# Nanobody design against dinitrogenase iron-molybdenum cofactor biosynthesis protein

Target, dinitrogenase iron-molybdenum cofactor biosynthesis protein (possibly one domain of it): MKLAIAKDGEIVSAHFGHCEKYAIFEVEGGNLARQADLLSPGHEPGRLPAFLAEHGVNAVIAGGMGPRAVDLFHANGVEVFIGIAGEIDAVAAEYAAGHLTSGESTCTQGEEGHDNCDGGCH

Starting nanobody, numbered sequentially along the chain: QVQLVESGGGLVQAGGSLRLSCAASGRTVRGLPMAWFRQAPGKEREFVAAVRWSGFTYYADSVKGRFTISRDNAKNTVFLQMNSLKPEDTAVYYCAAAKRNGPLDWEEDYYYWGQGTQVTVSS

Every structure and every outcome in these notes is computed by a model; none has been measured in an experiment.

## Mutant 1: R52K, F56A, P103H

Two of these replacements are in CDR2 and one is in CDR3. In the starting design, R52 packs against the target's E79, F81 and Y95, forms a salt bridge with E79, and uses its side chain to hydrogen-bond the backbone of G98. F56 lies against target residues V27, Y95, A96 and G98. P103 sits against H99 and T101.

Given R52K, F56A and P103H together, the model would expect binding that is much diminished. The starting design stays the best so far. The predicted placement is too uncertain for new contacts to be read. F56A strips away a large aromatic side chain, which may be part of the cost, but three replacements arrive together and none can be blamed alone.

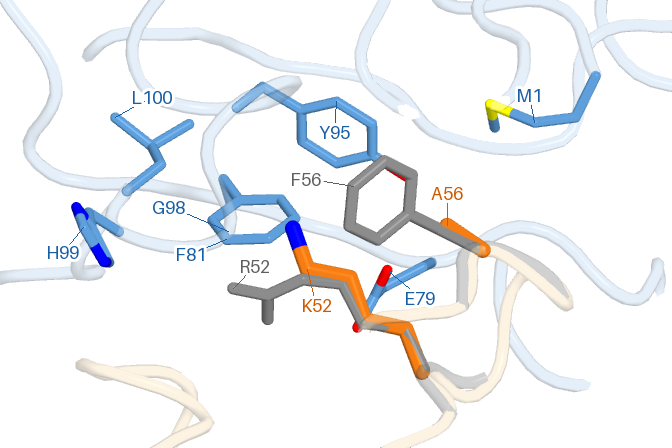
R52K and F56A near target residues E79, F81, Y95 and G98, with the mutant laid onto the earlier design's pose; the old side chains are gray, the new ones orange and the target's residues blue. In every panel, a dashed line is a polar contact in that particular model; a bond that most other predictions lack is treated as absent in the text.

## Mutant 2: Y58N

This is a single replacement near the end of CDR2. Y58 makes only light contact with the target's A97 and H99.

Assessed with Y58N, the binder is predicted to underperform the best design so far by a wide margin, so Y58 stays. The model no longer settles on a reliable arrangement at the interface. Such light contacts don't account for so large a drop. One possible reason is that asparagine is smaller than tyrosine and has no aromatic ring.

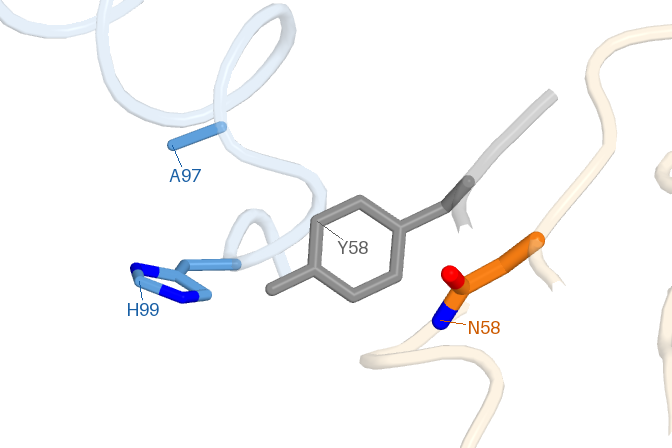
Y58N beside target residues A97 and H99.

## Mutant 3: G31S, P103F, D105Q

G31, in CDR1, lightly touches the target's H74 and E79. In CDR3, P103 packs against H99 and T101, while D105 just reaches H99.

The G31S, P103F, D105Q mutant binds the target much worse, probably; that is the model's estimate, and the best design so far is unchanged. Again there is no trustworthy placement from which to read contacts. Phenylalanine is bulkier than proline and may fit poorly at 103, but the other two replacements could matter just as much.

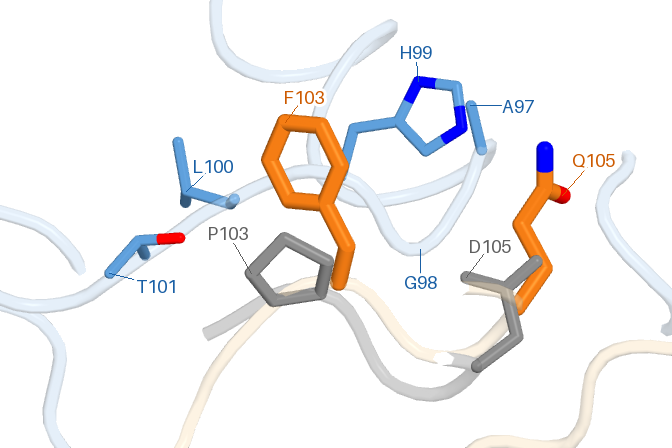
P103F and D105Q near target residues G98, H99 and T101.

## Mutant 4: G31R, R52A, P103W

The same G31 and P103 change again, this time alongside R52. As before, R52 has the richest set of contacts of the three: the salt bridge with the target's E79, packing on E79, F81 and Y95, and a side-chain hydrogen bond to the backbone of G98.

Binder with G31R, R52A and P103W: a much weaker predicted hit than the best design so far, which is kept. The new interface can't be read with confidence. R52A removes the positive charge that faces E79, a likely contributor, though the mutant doesn't separate it from the other two replacements.

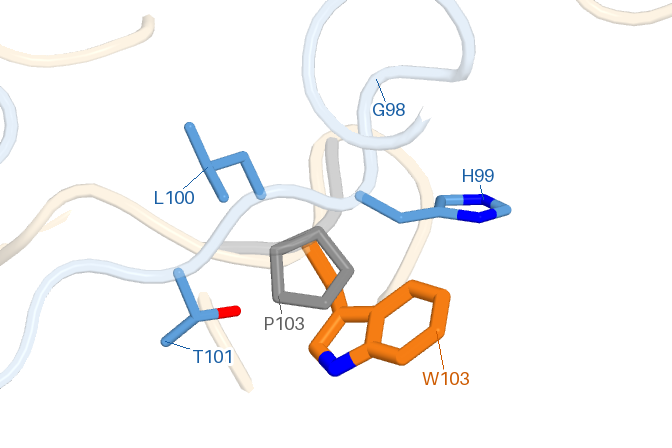
P103W near target residues H99 and T101, with the mutant laid onto the earlier design's pose.

## Mutant 5: F56Y, Y58F, L104V

F56 packs on the target's V27, Y95, A96 and G98, and Y58 lightly touches A97 and H99. In CDR3, L104 packs on G98 and pairs with it backbone to backbone.

If I had to sum up F56Y, Y58F and L104V in a word, it'd be better, as a prediction. All three are carried forward in the new best design so far.

Y56 now packs on G98 and hydrogen-bonds the backbone of A96 through its side chain. F58 lightly touches G98, and V104 has no steady contact. Elsewhere, W53 gains packing on G77, while S54 loses its packing on E79. Tyrosine keeps phenylalanine's ring and adds a hydroxyl, so the new hydrogen bond at 56 may help, but the three replacements are not tested apart.

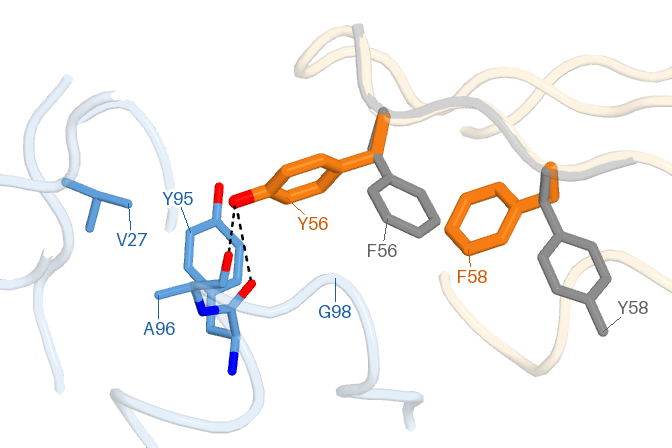
F56Y and Y58F near target residues V27, Y95, A96 and G98, with the old binder laid onto the new pose.

## Mutant 6: R30A, L32Y, G102Y

Two CDR1 positions and one in CDR3 change. R30 packs on the target's G77 and hydrogen-bonds the backbone of A75 through its side chain. L32 packs on H74. G102 lightly touches T101 and S102.

After R30A, L32Y and G102Y, the binder likely binds far more loosely, by the model's account. None of the three is kept.

Here the new contacts can be read. A30 and Y32 each graze H74, Y102 packs on T101, and the unchanged N101 gains packing on E79. The small, nonpolar alanine can't replace arginine's side-chain hydrogen bond, which may explain some of the loss. The gains in CDR3 evidently don't make up for it.

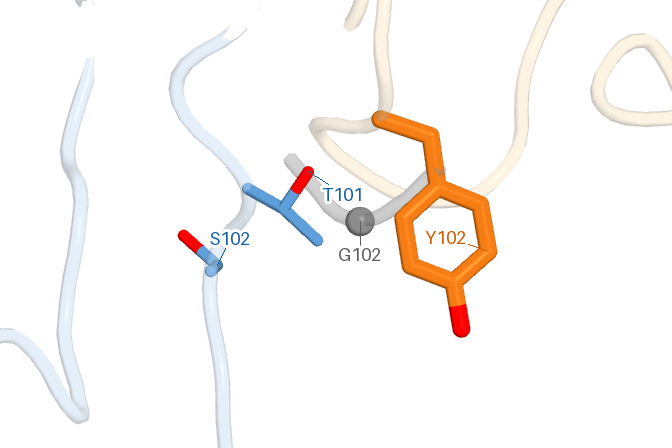
G102Y beside target residues T101 and S102.

## Mutant 7: T28S, W53Y, D109E

T28, in CDR1, and D109, in CDR3, have no steady contact with the target. W53, in CDR2, does: it packs on G77 and E79, and its side chain hydrogen-bonds the backbone of G77.

Given T28S, W53Y and D109E, the model would expect binding that is improved. This mutant becomes the best design so far, with all three replacements carried forward.

Y53 packs on H74, G77, V78 and E79, and its side chain now hydrogen-bonds the backbone of H74. S54 packs on E79 again, and D105 hydrogen-bonds H99. S28 and E109 still lack steady contacts. Tyrosine offers both a ring and a polar hydroxyl, which may suit this mixed patch, though the trial doesn't isolate position 53.

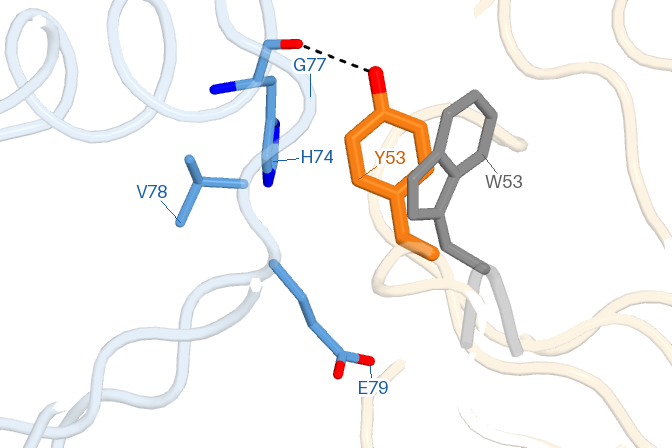
W53Y near target residues H74, G77, V78 and E79.

## Mutant 8: R52Y, F58M, P103S

R52 still packs on the target's E79, F81 and Y95, with its salt bridge to E79 and its hydrogen bond to the backbone of G98. F58 now packs on G98, and P103 packs on H99.

Assessed with R52Y, F58M and P103S, the binder is predicted to underperform the best design so far by a large margin, and the three replacements are dropped. The model offers no dependable view of the altered interface. Tyrosine can't supply arginine's positive charge opposite E79, a plausible part of the loss that can't be separated from the rest.

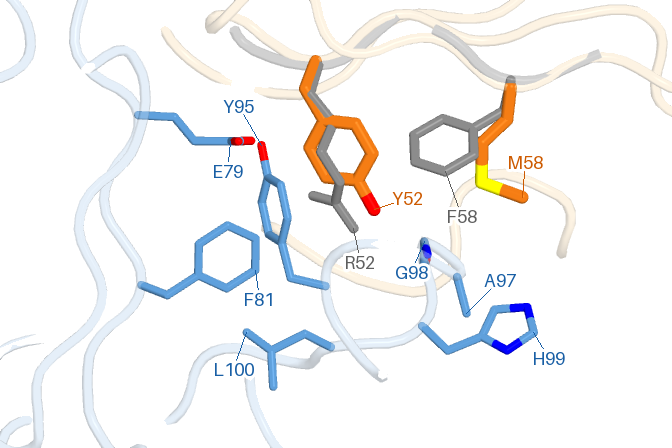
R52Y and F58M near target residues E79, F81, Y95 and G98, with the mutant laid onto the earlier design's pose.

## Mutant 9: R52H, Y53T, Y56R

All three replacements fall in CDR2. R52 has the contacts just described. Y53 packs on the target's H74, G77, V78 and E79 and hydrogen-bonds the backbone of H74. Y56 packs on M1, V27, Y95 and A96, and its side chain hydrogen-bonds the backbone of G30 and A96.

The R52H, Y53T, Y56R mutant binds the target far worse, probably, according to the model. The best design so far remains in place. No reliable set of new contacts emerges. Threonine and arginine both lack the aromatic ring that tyrosine brings to 53 and 56, which may contribute, but the effects are tangled together.

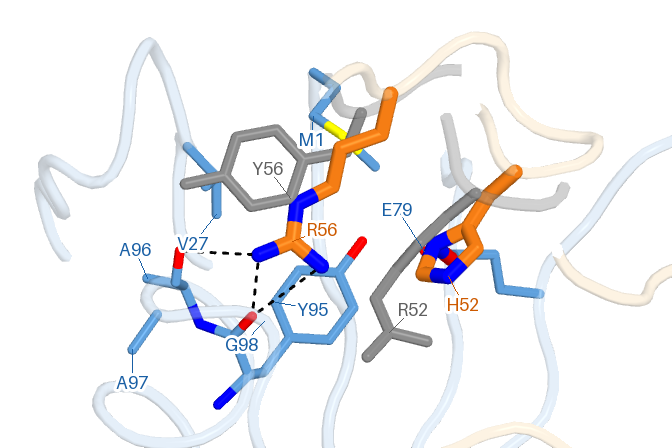
Y56R and R52H near target residues V27, E79, Y95 and A96.

## Mutant 10: D105H

This is a single replacement in CDR3. D105 hydrogen-bonds the target's H99.

Binder with D105H: a stronger predicted hit than the best design so far, whose place it takes. H105 is carried forward.

H105 itself only skims A97 and G98, so its direct contacts don't explain the gain. Elsewhere, N101 gains a hydrogen bond to E79, while R52 loses its hydrogen bond to the backbone of G98 but keeps the salt bridge. The new bond at N101 may be part of the benefit.

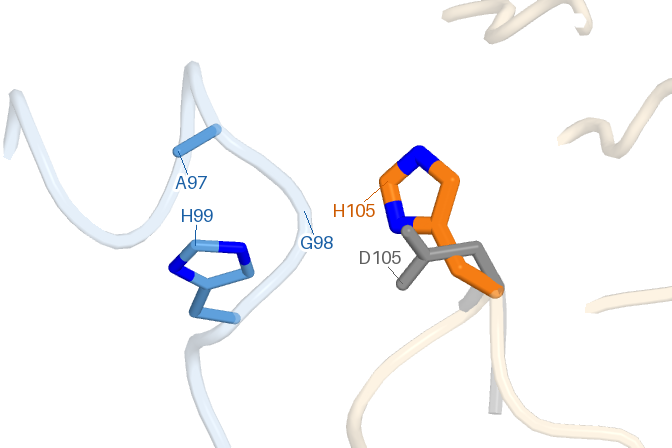
D105H near target residues A97, G98 and H99.

## Mutant 11: S54W

This is another single replacement, in the middle of CDR2. S54 packs on the target's N58 and E79, and hydrogen-bonds E79 and Y95.

If I had to sum up S54W in a word, it'd be worse, and by a large predicted margin. S54 stays. The model can't place the mutant's interface with confidence. Tryptophan is far bulkier than serine and lacks its hydroxyl, so both size and lost polarity may count against it.

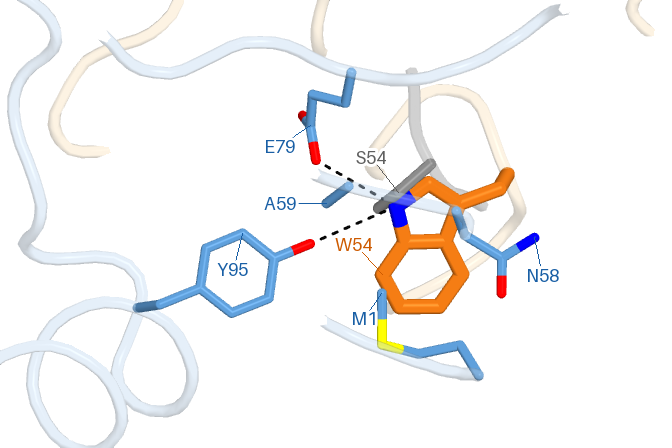
S54W near target residues N58, E79 and Y95.

## Mutant 12: S54I

The same serine changes alone again, with the same contacts at stake: packing on the target's N58 and E79, and hydrogen bonds to E79 and Y95.

After S54I, the binder likely binds much more loosely, in the model's view, and the best design so far is retained. The new contacts remain unresolved. Isoleucine is smaller than tryptophan but still larger than serine, and its side chain can't hydrogen-bond at all, which probably matters beside E79.

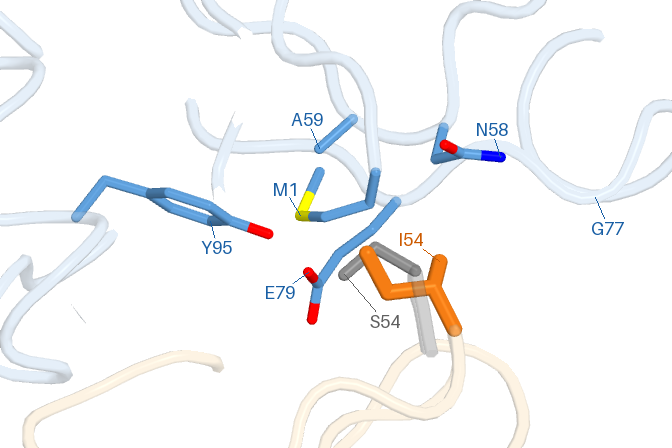
S54I near target residues N58, E79 and Y95.

## Mutant 13: S54A, Y56F, H105D

S54 makes the contacts above. Y56 packs on the target's M1, V27, E28, Y95 and A96, and hydrogen-bonds the backbone of G30 and A96. H105 lightly touches A97 and G98; H105D restores the earlier aspartate.

Given S54A, Y56F and H105D, the model would expect binding that is greatly diminished. None is carried forward.

A54 still packs on N58 and E79 and hydrogen-bonds E79 through its own backbone. F56 packs only on M1 and Y95. D105 regains its bond to H99, while N101 loses its bond to E79. Alanine and phenylalanine both lack a hydroxyl, so lost side-chain hydrogen bonds at 54 and 56 may be part of the cost. The reversal at 105 may add to it.

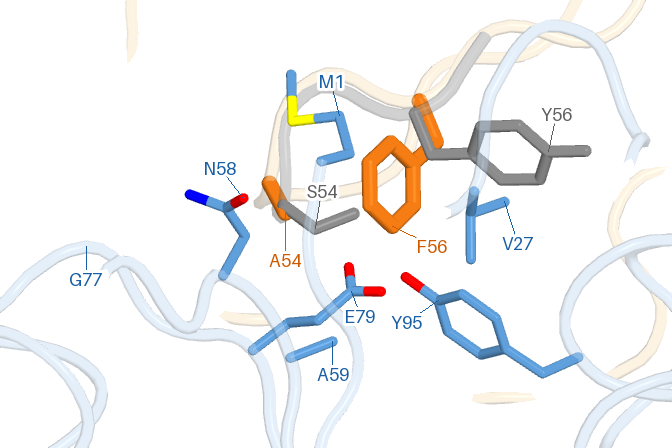
Y56F and S54A near target residues M1, N58, E79 and Y95.

## Mutant 14: Y53W, Y56L, F58N

Y53 packs on the target's H74, G77, V78 and E79 and hydrogen-bonds the backbone of H74. Y56 has the broad contacts just listed, and F58 packs on A97 and G98.

Assessed with Y53W, Y56L and F58N, the binder is predicted to fall far short of the best design so far, which is kept.

W53 now packs only on E79, and L56 on V27, Y95 and A96. N58 gains side-chain hydrogen bonds to the backbone of A96 and A97, but N101 loses its bond to E79. Leucine has neither tyrosine's ring nor its hydroxyl, which may weaken position 56. The new bonds at 58 don't offset the combined losses.

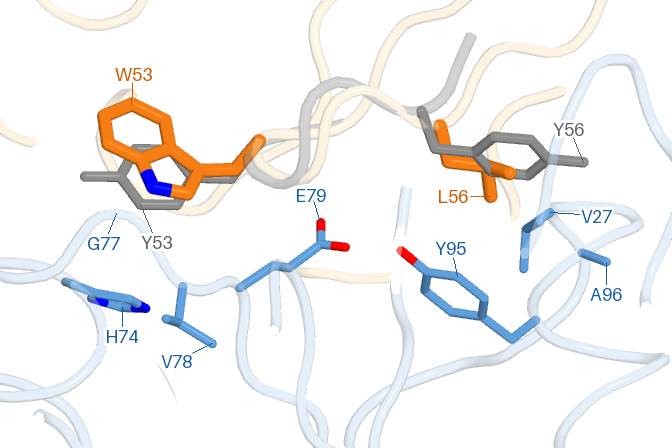
Y56L and Y53W near target residues V27, H74, E79 and Y95.

## Mutant 15: G31D, R52P, S54L

G31 lightly touches the target's H74 and E79. R52 packs on E79, F81 and Y95 and keeps its salt bridge with E79. S54 packs on N58 and E79 and hydrogen-bonds E79 and Y95.

The G31D, R52P, S54L mutant binds the target far worse, probably, by the model's estimate, and is set aside. Its contacts can't be read reliably. R52P removes a positive charge near E79 and G31D adds a negative one, so unfavorable charge is a reasonable suspect, though S54L may also contribute.

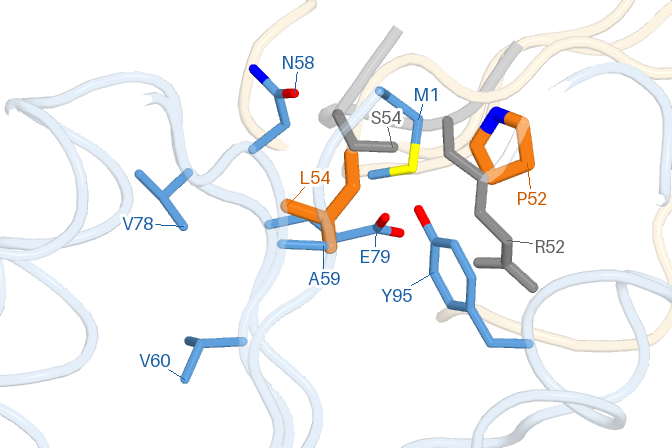
S54L and R52P near target residues N58, E79 and Y95, with the mutant laid onto the earlier design's pose.

## The overall best design

The overall best is the D105H mutant, which also carries T28S, W53Y, F56Y, Y58F, L104V and D109E. It is predicted to be far better than the starting design, with a confidently modelled interface.

Final nanobody: QVQLVESGGGLVQAGGSLRLSCAASGRSVRGLPMAWFRQAPGKEREFVAAVRYSGYTFYADSVKGRFTISRDNAKNTVFLQMNSLKPEDTAVYYCAAAKRNGPVHWEEEYYYWGQGTQVTVSS

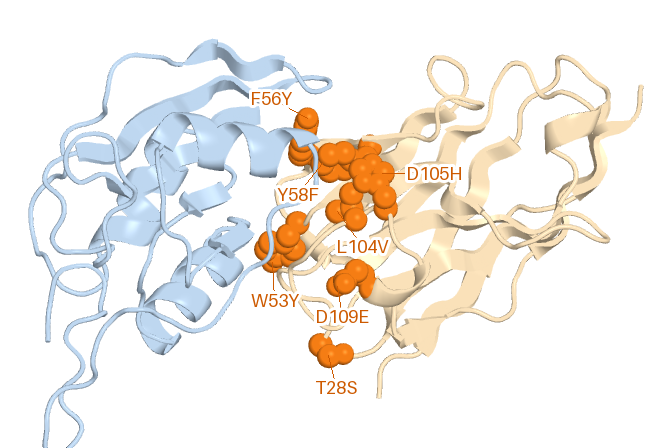
The whole final complex, with the target in pale blue, the binder in pale orange and the side chains that differ from the start as orange spheres.

## What this target wants from a binder

The predictions favor a CDR2 that combines charge, small polar groups and aromatic rings. At 52, they favor keeping arginine, which pairs with the target's E79 and packs on F81 and Y95. Every replacement tried there coincides with a large loss, though always in company.

Position 54 gives the clearest lesson: it wants a small, polar serine beside N58, E79 and Y95. Tryptophan and isoleucine each fail alone in the predictions, and mutants with alanine or leucine fare no better.

Tyrosine looks best at 53 and 56, where a ring and a hydroxyl serve together, but this rests on grouped replacements. At 58, an aromatic residue is favored: asparagine alone is costly, and phenylalanine appears in the best design.

In CDR3, N101 binds E79, F81, V80 and S102 and is never varied, so keeping it is simply prudent. P103 packs on H99, and all four replacements there sit in losing groups. V104 pairs with G98 through its backbone. Histidine is favored over aspartate at 105, for reasons its own contacts don't show. In CDR1, R30 packs on H74 in the final design, and its loss coincides with a poor grouped result.

What to avoid, then, is bulk or lost polarity at 54, lost positive charge at 52, and lost aromatic rings at 53, 56 and 58.